# Side-chain requirements of a nanobody directed at the YcgL domain-containing protein WQ56_16650

The target is the YcgL domain-containing protein WQ56_16650 from Pseudomonadota, and the sequence used may represent one domain of it: MHAYVYKSQRKADTYVYLAARDAFDVLPAPLRAELGALAFVLDVALTPDRRLARENPAHVRENLQAQGFHLQMPPRAAADPLTEDWSGDA

The starting binder is a nanobody (VHH) of 118 residues: EVQLVESGGGLVQAGGSLRLSCAASGFTVSDFEMGWYRQAPGKQRVVVASIDIYGRTDYPDSVKGRFTISRDNAKNTVYLQMNSLKPEDTAVYYCAKRKSYFSRSLHWGQGTQVTVSS

Folding the sequences together gives this model.
């Protein structure tokens, strides 16, 4: 399958993969609002052997098949104490 | 206004089951990451289940296989099915919604008490 990669113009180092070119309506409305304008970067073939620099390609394929999109968040600073769970600053 | 209202807590014998509900308003539950946290007396509030915007779930090892998070989009409600309950599961359970896609901050519900007797 192919993924069409877009860069958020509002959120630094943030990308969205779409299963179909320019199919922005698959994005939840609140997410689309936070991302702002999206600029096309490239398309990529997500073959079984495809490697991605910061993403698990199996998860990207699964998300594209299930929801039509995959959100790639910016990488965190090395000293960031982020965990896999929801840390509360509430 | 975002509101999260938990219900379904109570007293249960060890080995029993409970289903918690989180009725949400002011947003659509499928649009955001949702989670269940618990806080035992004198302890930190910790995550016990999460469901992301893709529908993918995650659990810490302490509850994996016993707890299941799910959502009902028609009712705008998130559930926590808790099976094989142990006394160490005794806590106040909180529903949580991530405030935005790019923030660690959470909206919290009021909490519901779960007490597991031996």
């Amino acid at each position: 399958m192919h993924a069409y990669v877009y860069k958020s113009q509002r959120k630094a180092d943030t990308y969205v993969y779409l299963a179909a070119r320019d199919a922005f309506d698959v994005l939840p409305a609140p997410l689309r609002a936070e991302l702002g304008a999206l600029a096309f970067v490239l398309d990529v073939a997500l073959t079984p052997d495809r490697r991605l620099a910061r993403e698990n390609p199996a998860h990207v394929r699964e998300n594209l098949q299930a929801q039509g999109f995959h959100l790639q968040m910016p990488p965190r600073a090395a000293a960031d104490p982020l965990t896999e769970d929801w840390s509360g600053d509430a | 206004e975002v509101q999260l209202v938990e219900s379904g807590g109570g007293l249960v014998q060890a080995g029993g089951s409970l289903r918690l509900s989180c009725a949400a308003s002011g947003f659509t539950v499928s649009d955001f990451e949702m989670g269940w946290y618990r806080q035992a007396p004198g302890k930190q509030r910790v995550v016990v289940a999460s469901i992301d915007i893709y529908g993918r779930t995650d659990y810490p090892d302490s509850v994996k296989g016993r707890f299941t998070i799910s959502r009902d989009n028609a009712k705008n409600t998130v559930y926590l099915q808790m099976n094989s309950l142990k006394p160490e599961d005794t806590a106040v359970y909180y529903c949580a919604k991530r405030k935005s896609y790019f923030s660690r901050s959470l909206h919290w519900g009021q909490g519901t008490q779960v007490t597991v007797s031996s």

Residues are numbered sequentially along each chain, without an antibody numbering scheme. All structures and binding effects described here are computed predictions, and none is an experimental observation.

The site on the target combines helical residues (including Pro30, Leu31, Glu34, Glu62, Asn63 and Gln67), strand residues (Thr14 and Phe69 to Leu71) and loop residues (including Lys11, Pro28 and several between Met73 and Trp86). In the starting complex, the binder's CDR1 loop places Asp31 and Phe32 against target Pro30. CDR2 brings Ile53, Tyr54 and Arg56 to the surface around target Asn63 and Phe69, while CDR3 sets Tyr101 and Phe102 against target Leu31 and Glu34. Binder Tyr37 and Ser50 meet target Trp86.

Every replacement is made in the binder. Each variant is built from and compared with the reference, meaning the best design up to that point, which is initially the starting nanobody.

1. The variant p.Tyr54Ile + p.Ser100Asp ranks far worse than the reference. Binder Tyr54 lies against target Asn63, Gln67, Phe69 and His70 and forms a hydrogen bond with the backbone of Leu71, whereas binder Ser100 only grazes target Glu34. The variant cannot be placed reliably on the target, so its contacts are unknown. A branched isoleucine may be a poor substitute for a flat ring, and aspartate may be repelled by Glu34, but the two effects cannot be separated.

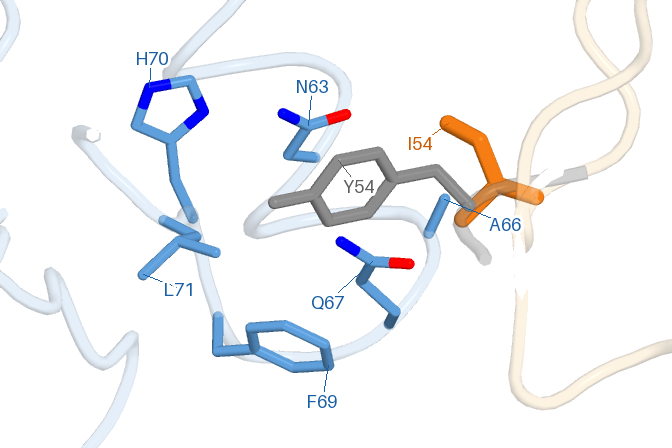
The p.Tyr54Ile replacement near target Asn63, Gln67, Phe69, His70 and Leu71, with the old side chain in gray, the new one in orange and target residues in blue. In every panel, a dashed line is a polar contact in that particular model; the text goes by what most predictions agree on, which may be fewer bonds.

2. With p.Tyr101Arg + p.Phe102Gln, the design ranks far worse. In the reference CDR3, Tyr101 covers target Pro30, Leu31 and Glu34, and its backbone forms a hydrogen bond with Glu34. Binder Phe102 rests among target Lys11, Thr14, Leu31, Glu34, Leu35 and Met73. No dependable arrangement is predicted for the variant. Flexible polar side chains probably cover this substantially nonpolar surface less well than rings do, although either replacement could account for the loss.

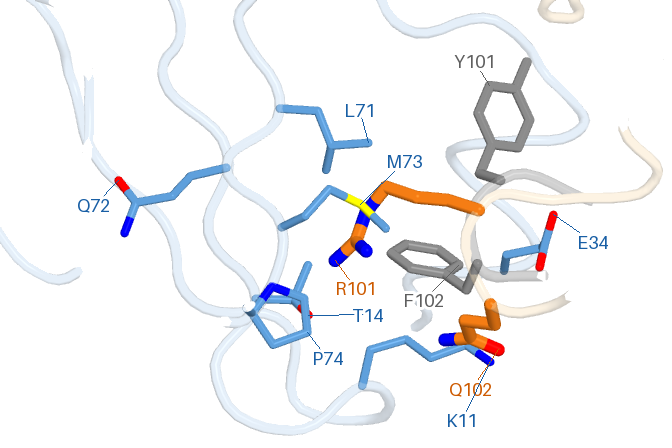
The p.Tyr101Arg + p.Phe102Gln variant laid onto the reference pose, with target Lys11, Thr14, Glu34, Leu71 and Met73.

3. The replacement p.Arg104Glu leaves the ranking about the same, and the reference is retained. Binder Arg104, in CDR3, makes only glancing contact with target Asp89, and the glutamate is similarly peripheral beside target Arg76. Elsewhere, binder Arg56 gains contact with target His59. Tolerance of a charge reversal suggests that position 104 contributes little to this complex.

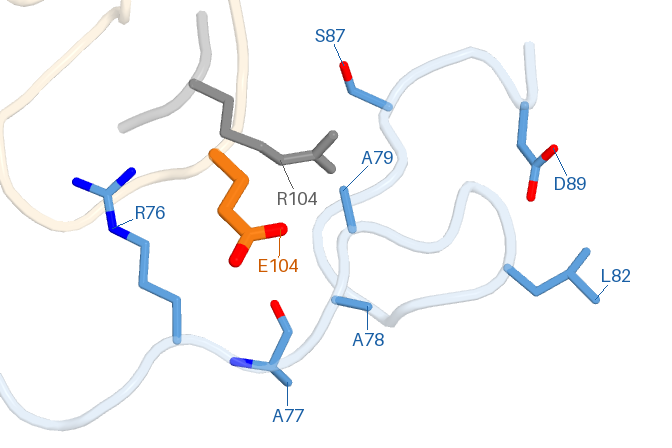
The p.Arg104Glu replacement with target Arg76, Ala79, Leu82 and Asp89.

4. Combining p.Tyr54Ser + p.Asp58Tyr gives a variant that ranks far worse. Both positions are in CDR2, where Asp58 merely brushes target Glu84, and the variant's placement is too uncertain to assign new contacts. Serine keeps a hydroxyl but is presumably too short to fill the space that binder Tyr54 occupies between target Asn63 and Phe69. The added bulk at position 58 may also contribute.

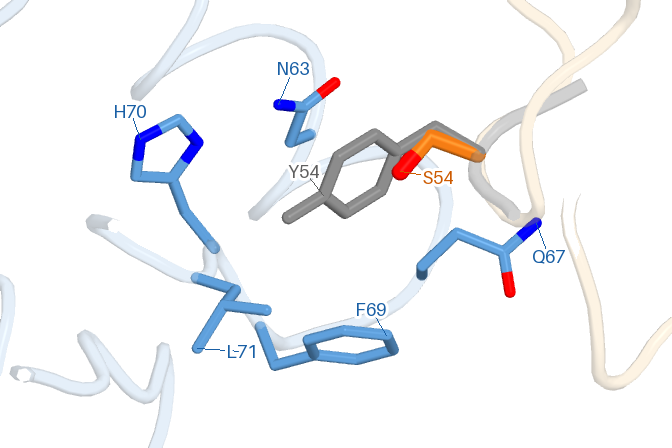
The p.Tyr54Ser replacement, with the variant laid onto the reference pose beside target Asn63, Gln67, Phe69, His70 and Leu71.

5. The pair p.Asp31Ser + p.Tyr101Gly also ranks far worse. In the reference, binder Asp31 contacts target Pro28 and Pro30, next to the patch covered by binder Tyr101. The prediction yields no trustworthy complex for the variant. Glycine removes the ring and loosens a backbone that bonds to target Glu34, which is a plausible cause, but a cost from the serine cannot be excluded.

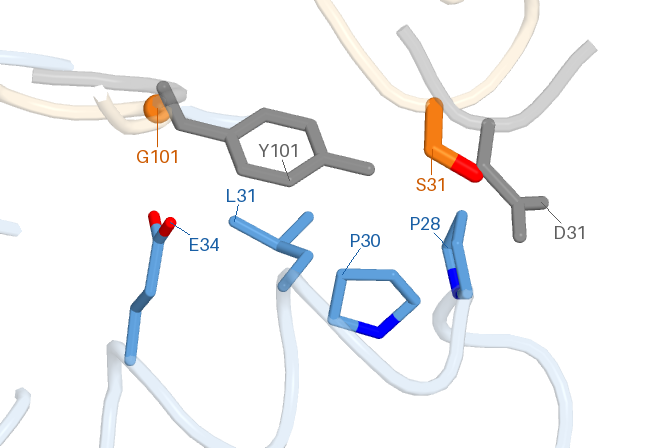
The p.Asp31Ser + p.Tyr101Gly replacements with target Pro28, Pro30, Leu31 and Glu34.

6. For p.Met34Phe + p.Gly35Ala the ranking is essentially unchanged, and neither replacement is kept. These binder CDR1 positions have no persistent contact with the target before or after enlargement. The binder does shift, bringing its Arg98 near the like charge of target Arg76, but with no evident net effect.

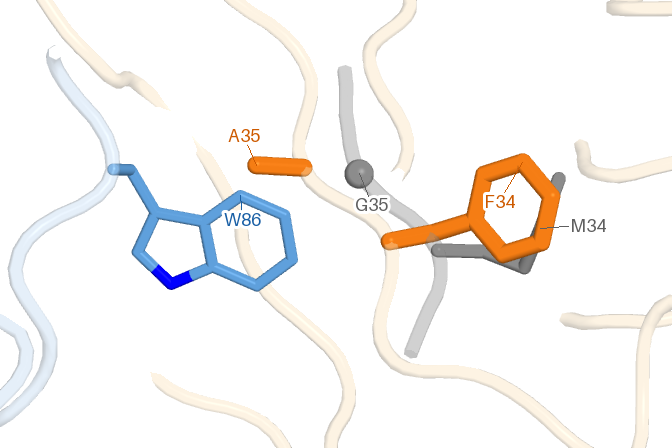
The p.Met34Phe + p.Gly35Ala replacements with target Trp86.

7. On its own, p.Tyr54Leu ranks far worse. The contacts of binder Tyr54 with target Asn63, Gln67 and the Phe69 to Leu71 strand give way to a complex with no well-defined geometry. Here the loss belongs to position 54 alone. Because leucine is nonpolar and fairly large, hydrophobicity appears insufficient, and the missing feature could be the ring, its hydroxyl or both.

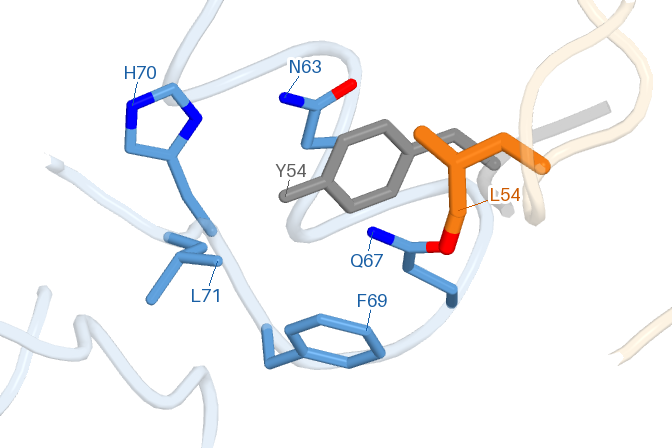
The p.Tyr54Leu replacement with target Asn63, Gln67, Phe69, His70 and Leu71.

8. The variant p.Tyr54Phe + p.Ser100Gly ranks better and becomes the reference. Binder Phe54 stays against target Asn63, Phe69 and His70, loses Gln67, and touches Leu71 without the former hydrogen bond. Binder Gly100, like the serine, hardly reaches target Glu34. Elsewhere, binder Glu33 gains a salt bridge to target Arg76, binder Arg98 approaches that same arginine, and binder Arg56 meets target His59. Contacts from binder Asp31 to target Pro30 and from binder Phe102 to target Leu31 are lost. The hydroxyl at position 54 thus seems dispensable, although this comparison cannot apportion the gain between the replacements.

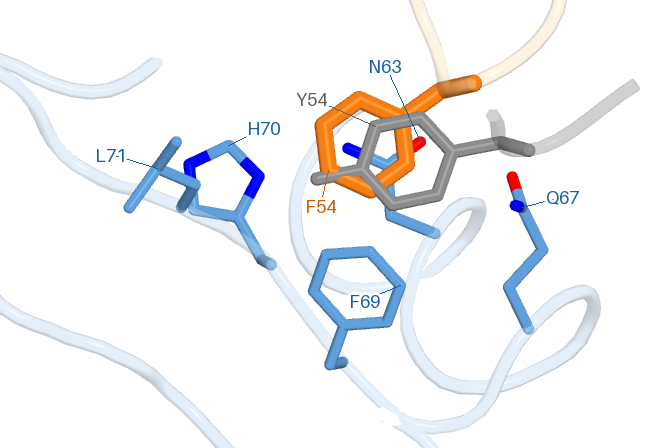
The p.Tyr54Phe replacement with target Asn63, Gln67, Phe69, His70 and Leu71.

9. Against the new reference, p.Arg98Tyr ranks worse. Binder Arg98, in CDR3, sits near target Arg76, so removing its charge might be expected to help. However, the tyrosine finds no lasting contact and the binder moves on the target. The arginine may help to position the loop, but these contacts do not explain the result.

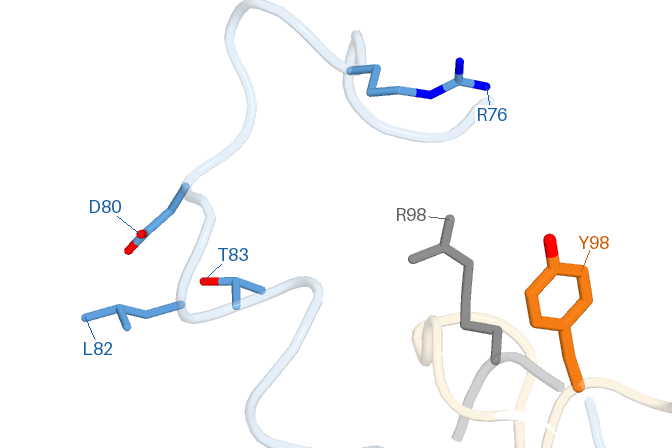
The p.Arg98Tyr replacement with target Arg76, Asp80, Leu82 and Thr83.

10. The reversal p.Phe54Tyr ranks worse. The tyrosine keeps contact with target Asn63, Phe69 and His70 and recovers the hydrogen bond to the Leu71 backbone. The binder shifts, however, and target Arg76 loses both its salt bridge with binder Glu33 and its proximity to binder Arg98. Since Gly100 is present in both binders, this isolates a preference for phenylalanine. Accommodating the hydroxyl may cost more elsewhere than its hydrogen bond returns.

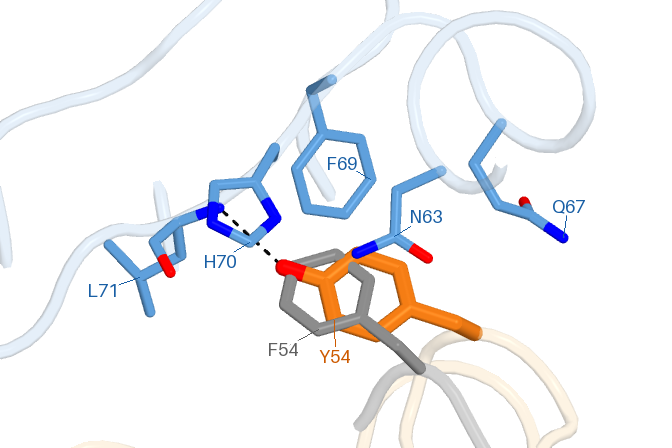
The p.Phe54Tyr replacement with target Asn63, Gln67, Phe69, His70 and Leu71.

11. The design carrying p.Arg56Asn + p.Tyr101Asp ranks far worse. In the reference, binder Arg56 lies against target His59, pairs with Glu62 and forms a hydrogen bond with Asn63. The variant has no credible docked position. Asparagine lacks the charge and reach for that salt bridge, while aspartate at position 101 exchanges a ring for a negative charge near target Glu34. Either could be damaging.

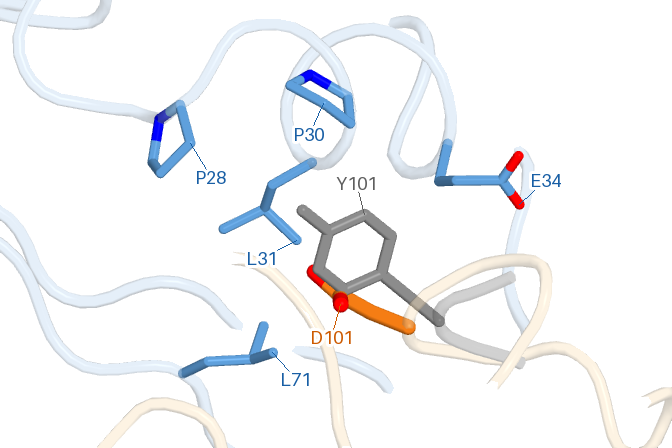
The p.Tyr101Asp replacement with target Pro28, Pro30, Leu31, Glu34 and Leu71.

12. With p.Gly100Gln, the variant ranks worse. Glutamine settles against target Glu34, which glycine scarcely reaches, and binder Phe102 gains contact with target Leu31 and Leu71. These added contacts do not account for the decline. One possibility is that glycine permits a CDR3 conformation that is strained by a longer side chain.

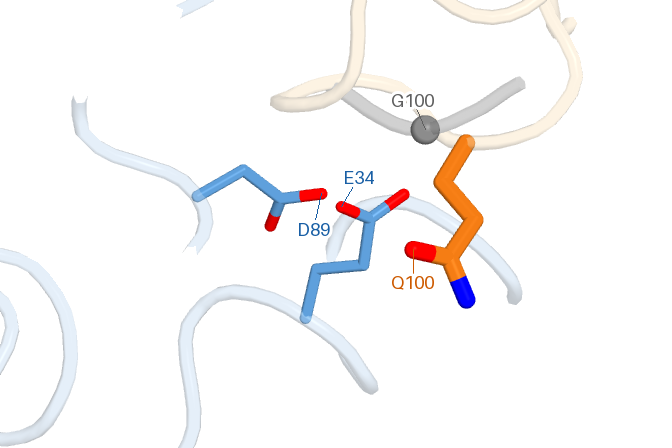
The p.Gly100Gln replacement with target Glu34 and Asp89.

13. The replacement p.Phe32Trp ranks better and is carried forward in the reference. Both rings at this CDR1 position rest on target Pro30, and binder Arg104 gains a hydrogen bond to the backbone of target Ala79. Proline associates favorably with aromatic faces, so the broader indole may cover it more effectively, though the distant hydrogen bond could also contribute.

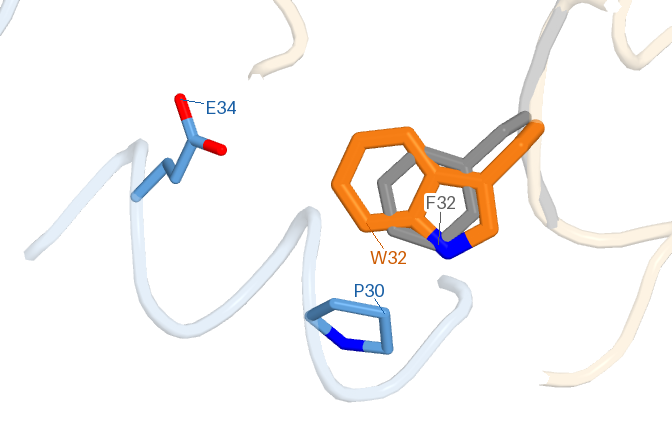
The p.Phe32Trp replacement with target Pro30 and Glu34.

14. Relative to this reference, p.Arg56Phe + p.Phe102Tyr ranks far worse. Binder position 56 gives up contact with target His59 and the salt bridge to Glu62, and finds no stable partner in their place. Binder Tyr102 retains target Lys11, Glu34 and Met73 and forms a hydrogen bond with Thr14, but no longer contacts Leu35. The lost charge pair and a hydroxyl that disturbs the ring's fit are both plausible causes, and neither is tested alone.

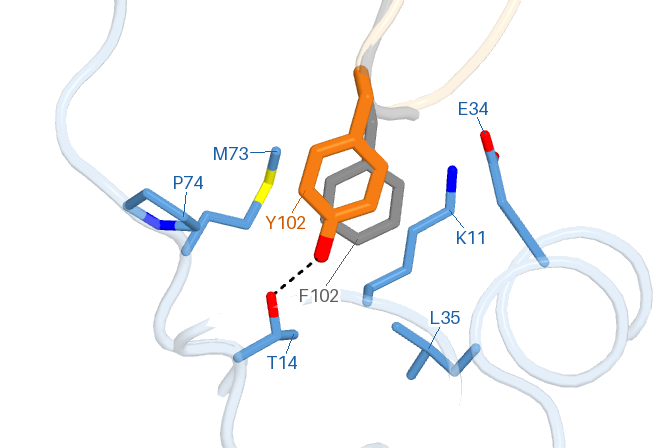
The p.Phe102Tyr replacement with target Lys11, Thr14, Glu34, Leu35 and Met73.

15. The charge reversal p.Glu33Lys ranks far worse. Binder Glu33, in CDR1, pairs with target Arg76 and lies against Leu82, whereas lysine makes no sustained contact. Binder Arg98 also loses its proximity to target Arg76 and its contact with Leu82. The glutamate probably offsets the neighboring arginines, so that lysine both removes a salt bridge and adds to a cluster of positive charge.

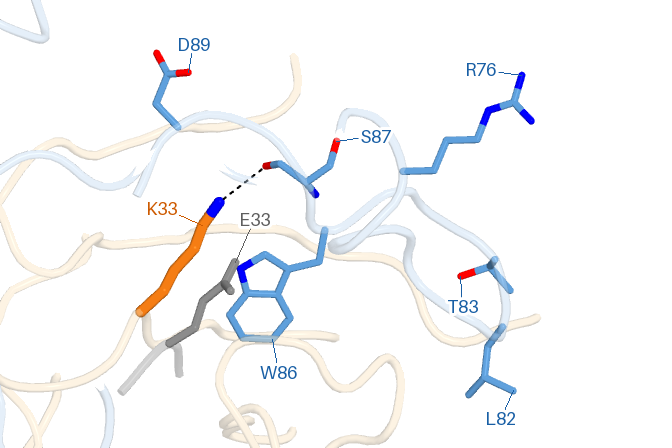
The p.Glu33Lys replacement with target Arg76, Leu82, Thr83 and Trp86.

16. Repeated in the binder that carries Trp32, p.Phe54Tyr again ranks worse. The hydrogen bond to the target Leu71 backbone returns, as does contact between binder Asp31 and target Pro30. In exchange, binder Glu33 loses its salt bridge to target Arg76, binder Tyr37 its hydrogen bond to the target Pro81 backbone, and the binder Ile53 backbone its hydrogen bond to target Gln67. Loss of the same salt bridge in both backgrounds supports the inference that the hydroxyl carries a cost beyond its immediate surroundings.

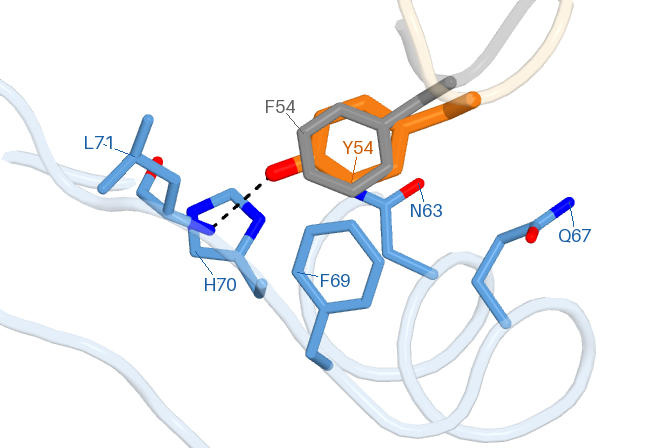
The p.Phe54Tyr replacement beside target Asn63, Gln67, Phe69, His70 and Leu71.

The best design of the series is variant 13, which differs from the starting nanobody by p.Phe32Trp + p.Tyr54Phe + p.Ser100Gly. It ranks far better than the start, and its interface is predicted with moderate confidence.

Its sequence is: EVQLVESGGGLVQAGGSLRLSCAASGFTVSDWEMGWYRQAPGKQRVVVASIDIFGRTDYPDSVKGRFTISRDNAKNTVYLQMNSLKPEDTAVYYCAKRKGYFSRSLHWGQGTQVTVSS

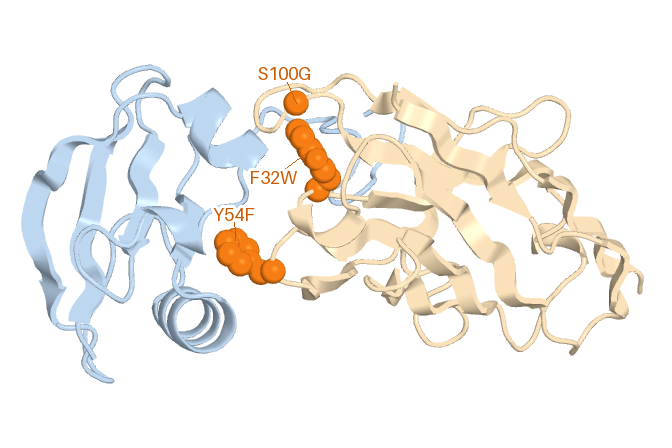
The whole final complex, with the target in pale blue, the binder in pale orange and the side chains that differ from the start as orange spheres.

Against this target, the predictions favor aromatic contacts from all three binder loops. The clearest requirement is at binder position 54, facing target Asn63 and the Phe69 to Leu71 strand, where phenylalanine ranks above tyrosine and leucine far below it. At binder position 32, tryptophan is preferred to phenylalanine over target Pro30. The predictions also favor retaining binder Tyr101 and Phe102 around the target helix bearing Glu34, although these were only replaced in pairs with other changes. Beside them, glycine at position 100 is preferred to glutamine, while its advantage over serine is not isolated.

Charged residues complete the predicted interface. An acidic side chain at binder position 33 suits target Arg76, and paired replacements suggest keeping binder Arg56 opposite target Glu62. Binder Arg98 is favored over tyrosine despite the nearby positive charge. In the final model it pairs with target Asp80, alongside contacts from binder Tyr37, Ser50, Arg104 and Leu106 to the target's Ala79 to Leu82 segment. The predictions argue against aliphatic, small or charged substitutes for the interface rings, against a positive charge at position 33, and against a hydroxyl at position 54, even though it adds a hydrogen bond.